The target is the bleomycin resistance protein from an unclassified Leptolyngbya.

Target sequence: MIASDRPFQITALSPILSVADVERAIAFYCDYLGFTQRFLMPDTSYGIVELQGHPLHLSRPEDPSILVPAQNQSCIYIAVTGIEALWAQIEAAKPPTRVFPLSDRPWGMKEFGVIDPDGCLIRVGEAS

Starting minibinder sequence: SREEEQKILANAFRYAMRYKRAKRAGDEEKAREALEKAYEYAVELHKVSPMFFEDFQTMAAGMVADPEFMSIFRRAEQQ

Predicted starting complex, target first:
């Protein structure tokens, strides 16, 4: 019923994060979160990383005053299967930023979190 | 090749930013020229890399956010 009544389809959902340093952000997502670099502008003003074909865009703003480093004000939620295997890989990589270790949550999810260098919370979850 | 596709995408992004800057400066002739170049690259991306075509559309929506510019994607899809 709901699917047959829907007048629209989502064709893509692509976050764009403002970052202070695009190359640093790419290295973080690739080295610690298992992303792969998809694209980097020669002037390093813009980059794209991906995980299993899901892109994350990284932009260095022309006006750096729009950068507001704030933990937990903005986050990306990544729903997965196999979260224990993913967590084992991330834990072994030892990201240098704040990490919220894998745990069971009271709302029926198993979750972990990692803060990126610009203060964005990357939250990862799987239904228990 | 992926390297060739990345060069096309890099040029597409470059002309999108030229358009944005020309519009801010009120230079309509440069804006028109950048728009046509960005359109040419959008057509090429649509043919060779649906992934990078979508990436370019996302960048343009986020960085340029201009109705005239965004029309190039529908036009390119009709090629």

All structures and outcomes described here are computed predictions that have not been verified by measurement.

## Design 1: G62A

In the G62A variant, the predicted interaction with the target was strengthened. Gly62, in the binder's helix 3, only grazed the target's Ile16, and alanine did much the same. Elsewhere, binder Met59 replaced Phe13 against target Phe39, and binder Asp55 lost its packing on target Arg38 while keeping the salt bridge. Alanine favors a helix more than glycine does, so the benefit may have come from a steadier helix 3. This variant became the working design.

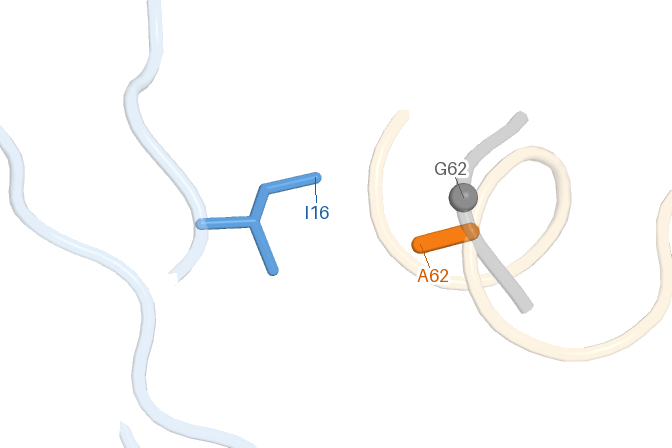
G62A beside target Ile16, with the old side chain in gray, the new one in orange and the target in blue. Only one of the repeated predictions is pictured each time, with dashes for its possible hydrogen bonds; the text goes by what most predictions agree on, which may be fewer bonds.

## Design 2: L9I, A10Y, D55E

Against the target, the variant with L9I, A10Y and D55E was predicted to perform far worse than the working design. In the binder's helix 1, Leu9 and Ala10 had rested on target Phe39, with Ala10 also meeting target Pro42. Binder Asp55 had paired with the target's Arg38 and lain against its Ile48 and His57. The variant could not be placed reliably on the target, so its contacts were unknown and no single mutation could be blamed. It was discarded.

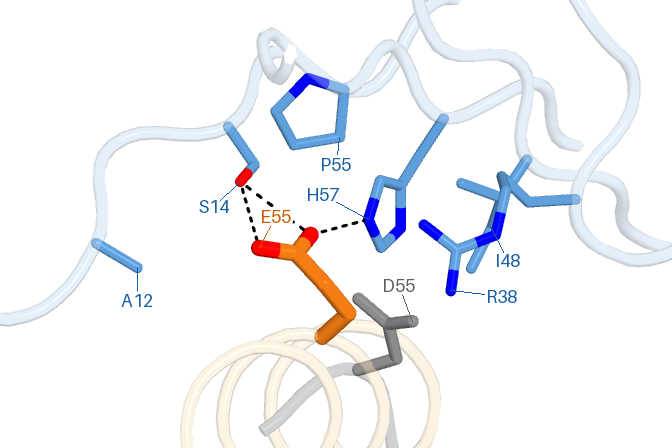
D55E among target Ala12, Ser14, Arg38, Ile48, Pro55 and His57.

## Design 3: F13W, D55E

Together, F13W and D55E greatly weakened predicted binding. Tryptophan at binder position 13, in helix 1, met target Met41 and Tyr46 as phenylalanine had. Binder Glu55 kept the salt bridge to target Arg38 but left target His57. The binder's Lys20, Glu54 and Thr58 also lost contact with the target's Glu62, Ala12 and Ile16, respectively. One or both larger side chains may have nudged the helices out of place, and neither was kept.

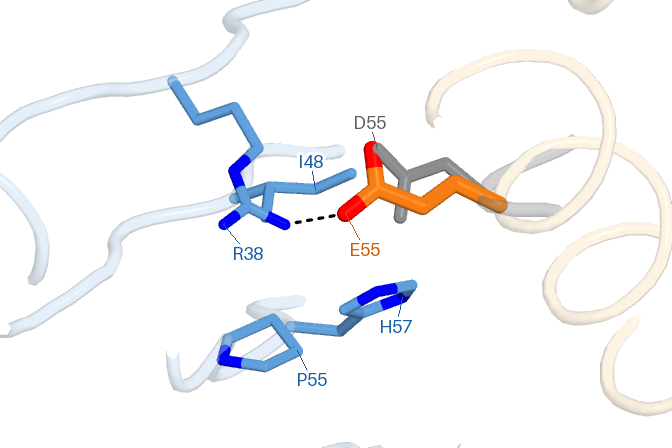
D55E with target Arg38, Ile48, Pro55 and His57.

## Design 4: R2K, L9S, A10P

R2K, L9S and A10P rendered the binder far less potent at binding the target in the prediction. All three lay in helix 1. Lys2 lost arginine's faint contact with target Arg38, Ser9 left target Phe39, and Pro10 only brushed that ring. Binder Gln6 also lost its hydrogen bond to the backbone of target Arg38. Serine offers little nonpolar surface and proline disrupts helices, so either could have unseated this end of the binder. The working design stood.

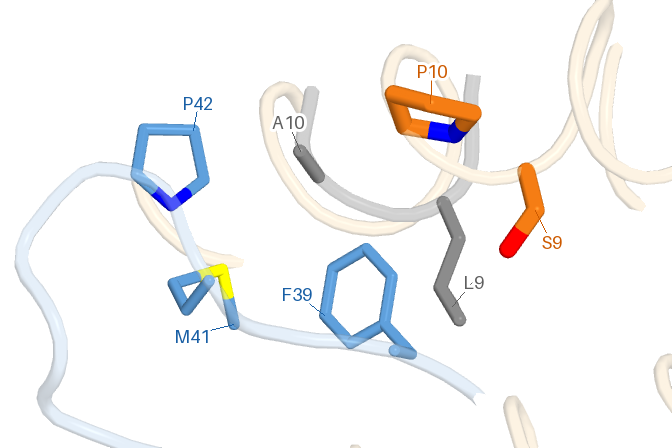
A10P and L9S near target Phe39, Met41 and Pro42.

## Design 5: M17W, D55W

The binder was altered by M17W and D55W, and its modelled grip on the target was greatly loosened. Met17, in helix 1, had only skimmed target Glu62, whereas Asp55 had supplied a negative charge beside target Arg38. No dependable bound arrangement emerged. Replacing that small acid with a bulky neutral ring was a plausible cause, though the two mutations were not separated. Both were dropped.

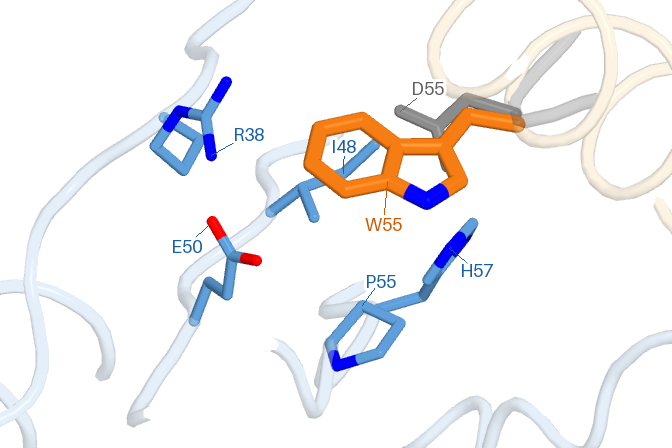
D55W with target Arg38, Ile48, Glu50, Pro55 and His57.

## Design 6: Q6D, E54K, A62D

Relative to the working design, Q6D, E54K and A62D were predicted to be jointly neutral for binding. Binder Asp6 lost glutamine's hydrogen bond to the backbone of target Arg38. In helix 3, Lys54 exchanged contact with target Ala12 for packing and a backbone hydrogen bond at target Thr11, while Asp62 lay against target Ile16 and hydrogen-bonded to target Ser59. Gains on one helix may have offset losses on the other. The working design was unchanged.

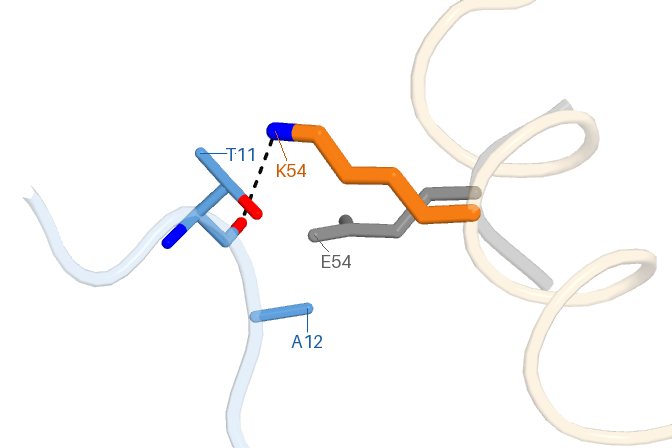
E54K beside target Thr11 and Ala12.

## Design 7: F13L, D55G

In the variant with F13L and D55G, the computed interaction with the target was much weakened. Binder Phe13 had contacted target Met41 and Tyr46, but the new complex was too uncertain to show what leucine did. Glycine at position 55 removed the charged partner of target Arg38 and may also have made helix 3 more flexible. Neither mutation was carried forward.

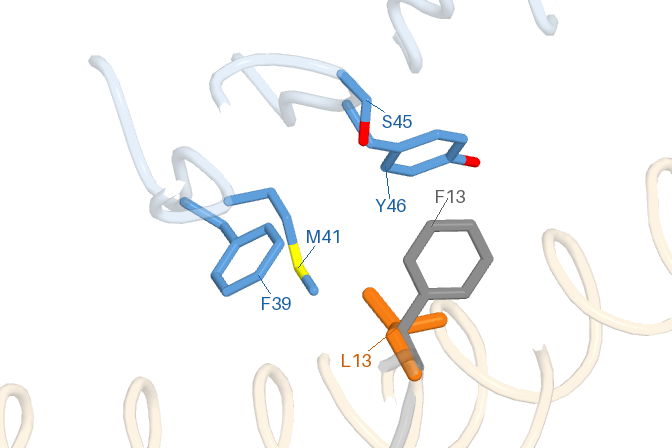
F13L among target Phe39, Met41, Ser45 and Tyr46.

## Design 8: A10L, A62I

The variant with A10L and A62I was predicted to perform worse against the target than the working design. Both larger side chains reached further, Leu10 adding target Met41 and Ile62 settling on target Ile16 and Tyr46. However, binder Gln6 came away from target Phe39, and binder Phe13 from target Tyr46. The added bulk may have won contacts at the expense of the overall fit, and the pair was set aside.

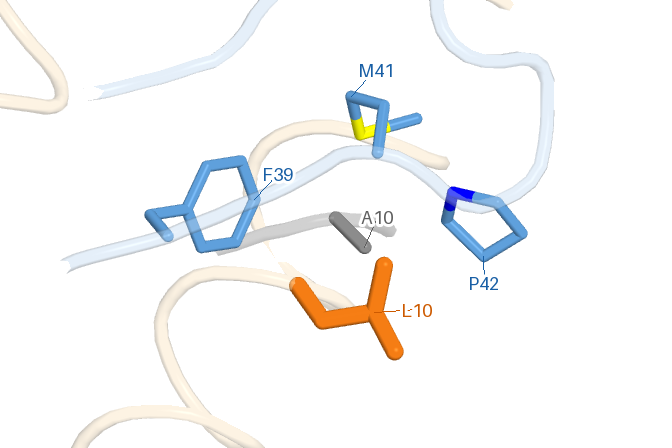
A10L with target Phe39, Met41 and Pro42.

## Design 9: Q6N, L9E, R24Q

Q6N, L9E and R24Q sharply weakened predicted binding. The variant had no trustworthy placement, leaving only the old helix 1 contacts to reason from. Asn6 may have been too short to reach the backbone of target Arg38, Glu9 put a charge where leucine had covered target Phe39, and Gln24 could not preserve a salt bridge with target Glu62. All three were rejected.

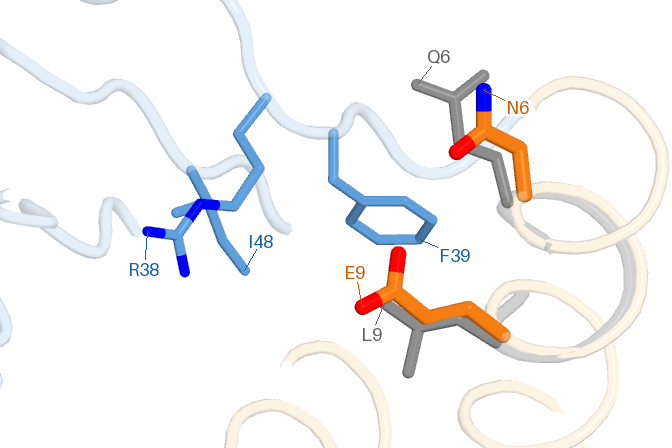
Q6N and L9E near target Arg38, Phe39 and Ile48, with the variant laid onto the earlier design's pose.

## Design 10: F13M, L35A, M63K

F13M, L35A and M63K raised the binder's predicted potency at binding the target. Met13 retained contact with target Met41 but not target Tyr46. In helix 3, Lys63 lay against that tyrosine as methionine had and added a hydrogen bond to the backbone of target Arg60. Binder position 35, in helix 2, made no lasting target contact before or after. Lysine's nonpolar stem and polar tip may have suited this site, although its contribution was not isolated. All three mutations entered the working design.

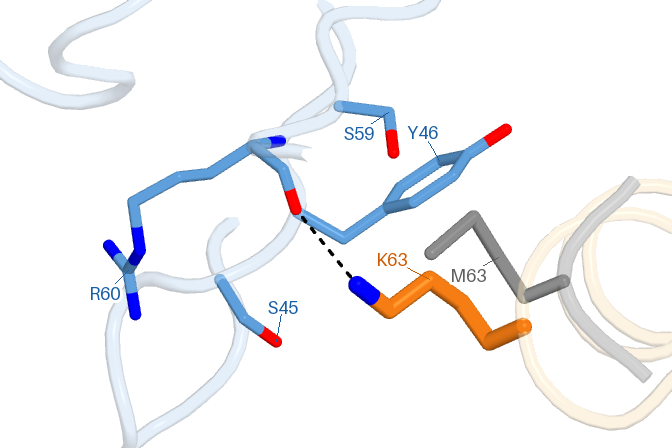
M63K with target Ser45, Tyr46, Ser59 and Arg60.

## Design 11: H46Y

The binder was altered by H46Y, and its predicted grip on the target stayed about as it was. Neither histidine nor tyrosine at this helix 2 position engaged the target steadily, which probably explained the indifference. The working design kept His46.

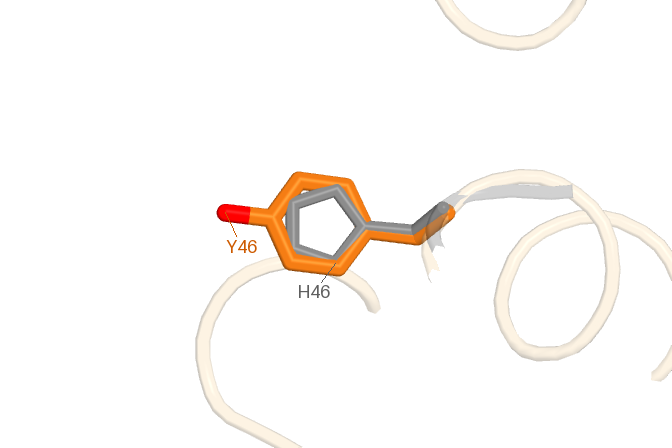
H46Y on the binder, with no target residue close enough to be drawn.

## Design 12: P50R, V64D

P50R and V64D together were predicted to be beneficial for binding, relative to the working design. Neither position 50, in helix 3, nor position 64, in the following loop, held the target before or after. Binder Ala62 nevertheless settled against target Ile16 and Tyr46, and binder Asp55 regained target His57, lost in design 10. Meanwhile, the binder's Met59 left target Met41 and its Lys63 left target Tyr46. The effect was presumably indirect, perhaps a reseating of helix 3. Both mutations were carried forward.

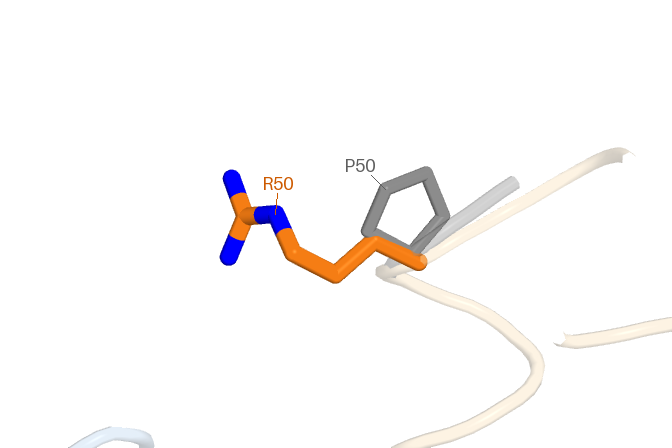
P50R on the binder, with no target residue within drawing distance.

## Design 13: R24F, F52I, K63Y

With R24F, F52I and K63Y, the modelled interaction with the target was severely weakened. Phe24 gave up arginine's salt bridge to target Glu62, and Ile52, in helix 3, lost phenylalanine's packing on target Arg38. Tyr63 traded hydrogen bonds with target Ser59 and Arg60 for one with target Glu62. Binder Lys20 lost its salt bridge too, so stripping that glutamate of both positive partners may have contributed. The variant was discarded.

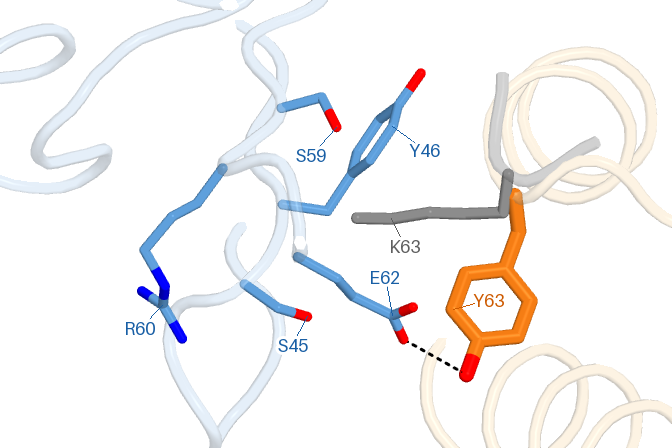
K63Y among target Ser45, Tyr46, Ser59, Arg60 and Glu62.

## Design 14: M59F, R75E

Against the target, the variant with M59F and R75E was computed to perform far worse than the working design. Met59, in helix 3, had nestled against target Phe39 and Tyr46, whereas Phe59 found no stable contact. Binder Ala62 also lost target Tyr46, and binder Lys63 its bond to target Arg60. Position 75, in helix 4, had no steady target contact in either form. Blame could not be divided between the mutations, and neither was kept.

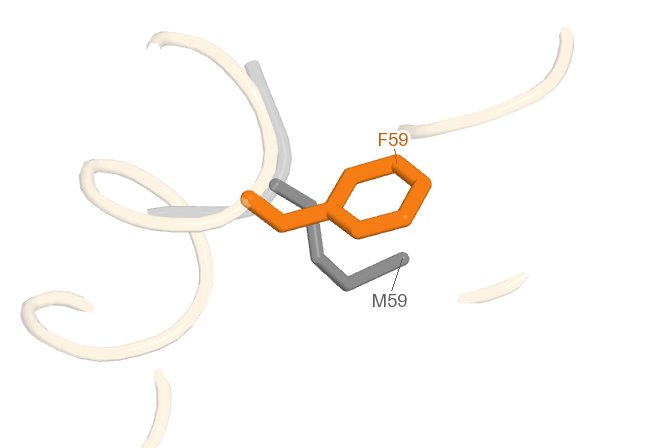
M59F with the old binder laid onto the new pose and no target residue near enough to be drawn.

## Design 15: R75E

R75E alone greatly weakened predicted binding. The contacts did not explain this: position 75 stayed off the interface, and binder Glu54 and Met59 even gained packing. The charge reversal may have disturbed the binder's own fold or electrostatics. Because R75E sufficed for a large loss, design 14 could not be taken as proof that M59F was harmful. Arg75 was retained.

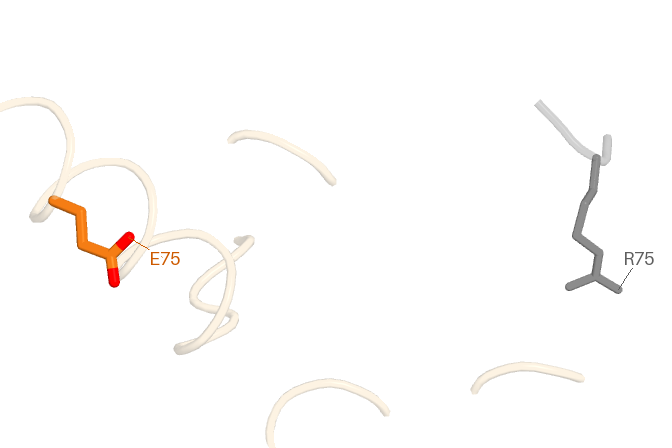
R75E with the old binder laid onto the new pose and no target residue within drawing distance.

## Design 16: A10G, M17I

A10G and M17I rendered the binder less potent in predicted binding. Gly10 lost target Pro42 and only grazed target Phe39, while binder Gln6 slipped off the same ring. Ile17 gained contact with target Met41. Alanine's methyl group may have mattered both for packing and for keeping helix 1 firm. Neither mutation was adopted.

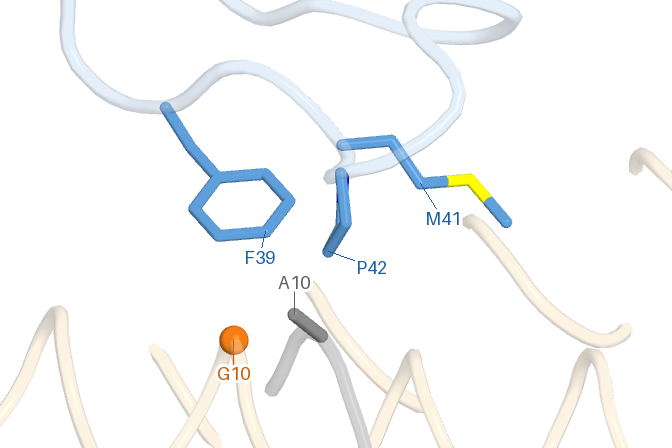
A10G beside target Phe39, Met41 and Pro42.

## The final design and what the target favors

The best design overall was design 12, which carried F13M, L35A, P50R, G62A, M63K and V64D. It was predicted to bind far better than the starting design, and its interface was modelled with confidence.

Final sequence: SREEEQKILANAMRYAMRYKRAKRAGDEEKAREAAEKAYEYAVELHKVSRMFFEDFQTMAAAKDADPEFMSIFRRAEQQ

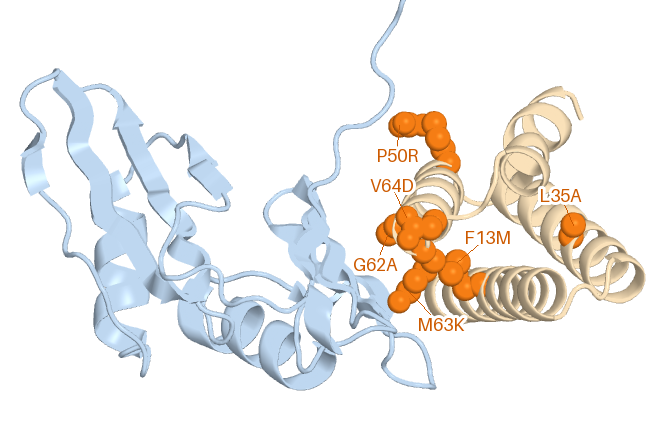
The final complex, with the target in pale blue, the binder in pale orange and the side chains that differ from the start as orange spheres.

The predictions favored an interface carried by binder helices 1 and 3. On helix 1, Gln6 hydrogen-bonded to the backbone of target Arg38, nonpolar Leu9 and small Ala10 covered target Phe39, and nonpolar Met13 met target Met41. Further along, positively charged Lys20 and Arg24 paired with target Glu62.

On helix 3, nonpolar Met51 and Phe52 lay against target Arg38, and the short acid Asp55 formed a salt bridge with it. The binder's Thr58, Met59 and Ala62 covered the target's Ile16, Phe39, Tyr46 and His57 with small or flexible side chains, while its Lys63 offered hydrogen bonds to target Ser59 and Arg60. Of the retained mutations, only G62A was shown to help on its own.

The predictions argued against replacing binder Leu9, Ala10, Arg24 or Asp55, since every design that did so fared worse, though always with other mutations present. They also disfavored glutamate at binder position 75, away from the interface. Overall, they favored preserving the charge pairs and the close fit of small residues over adding bulk to gain contacts.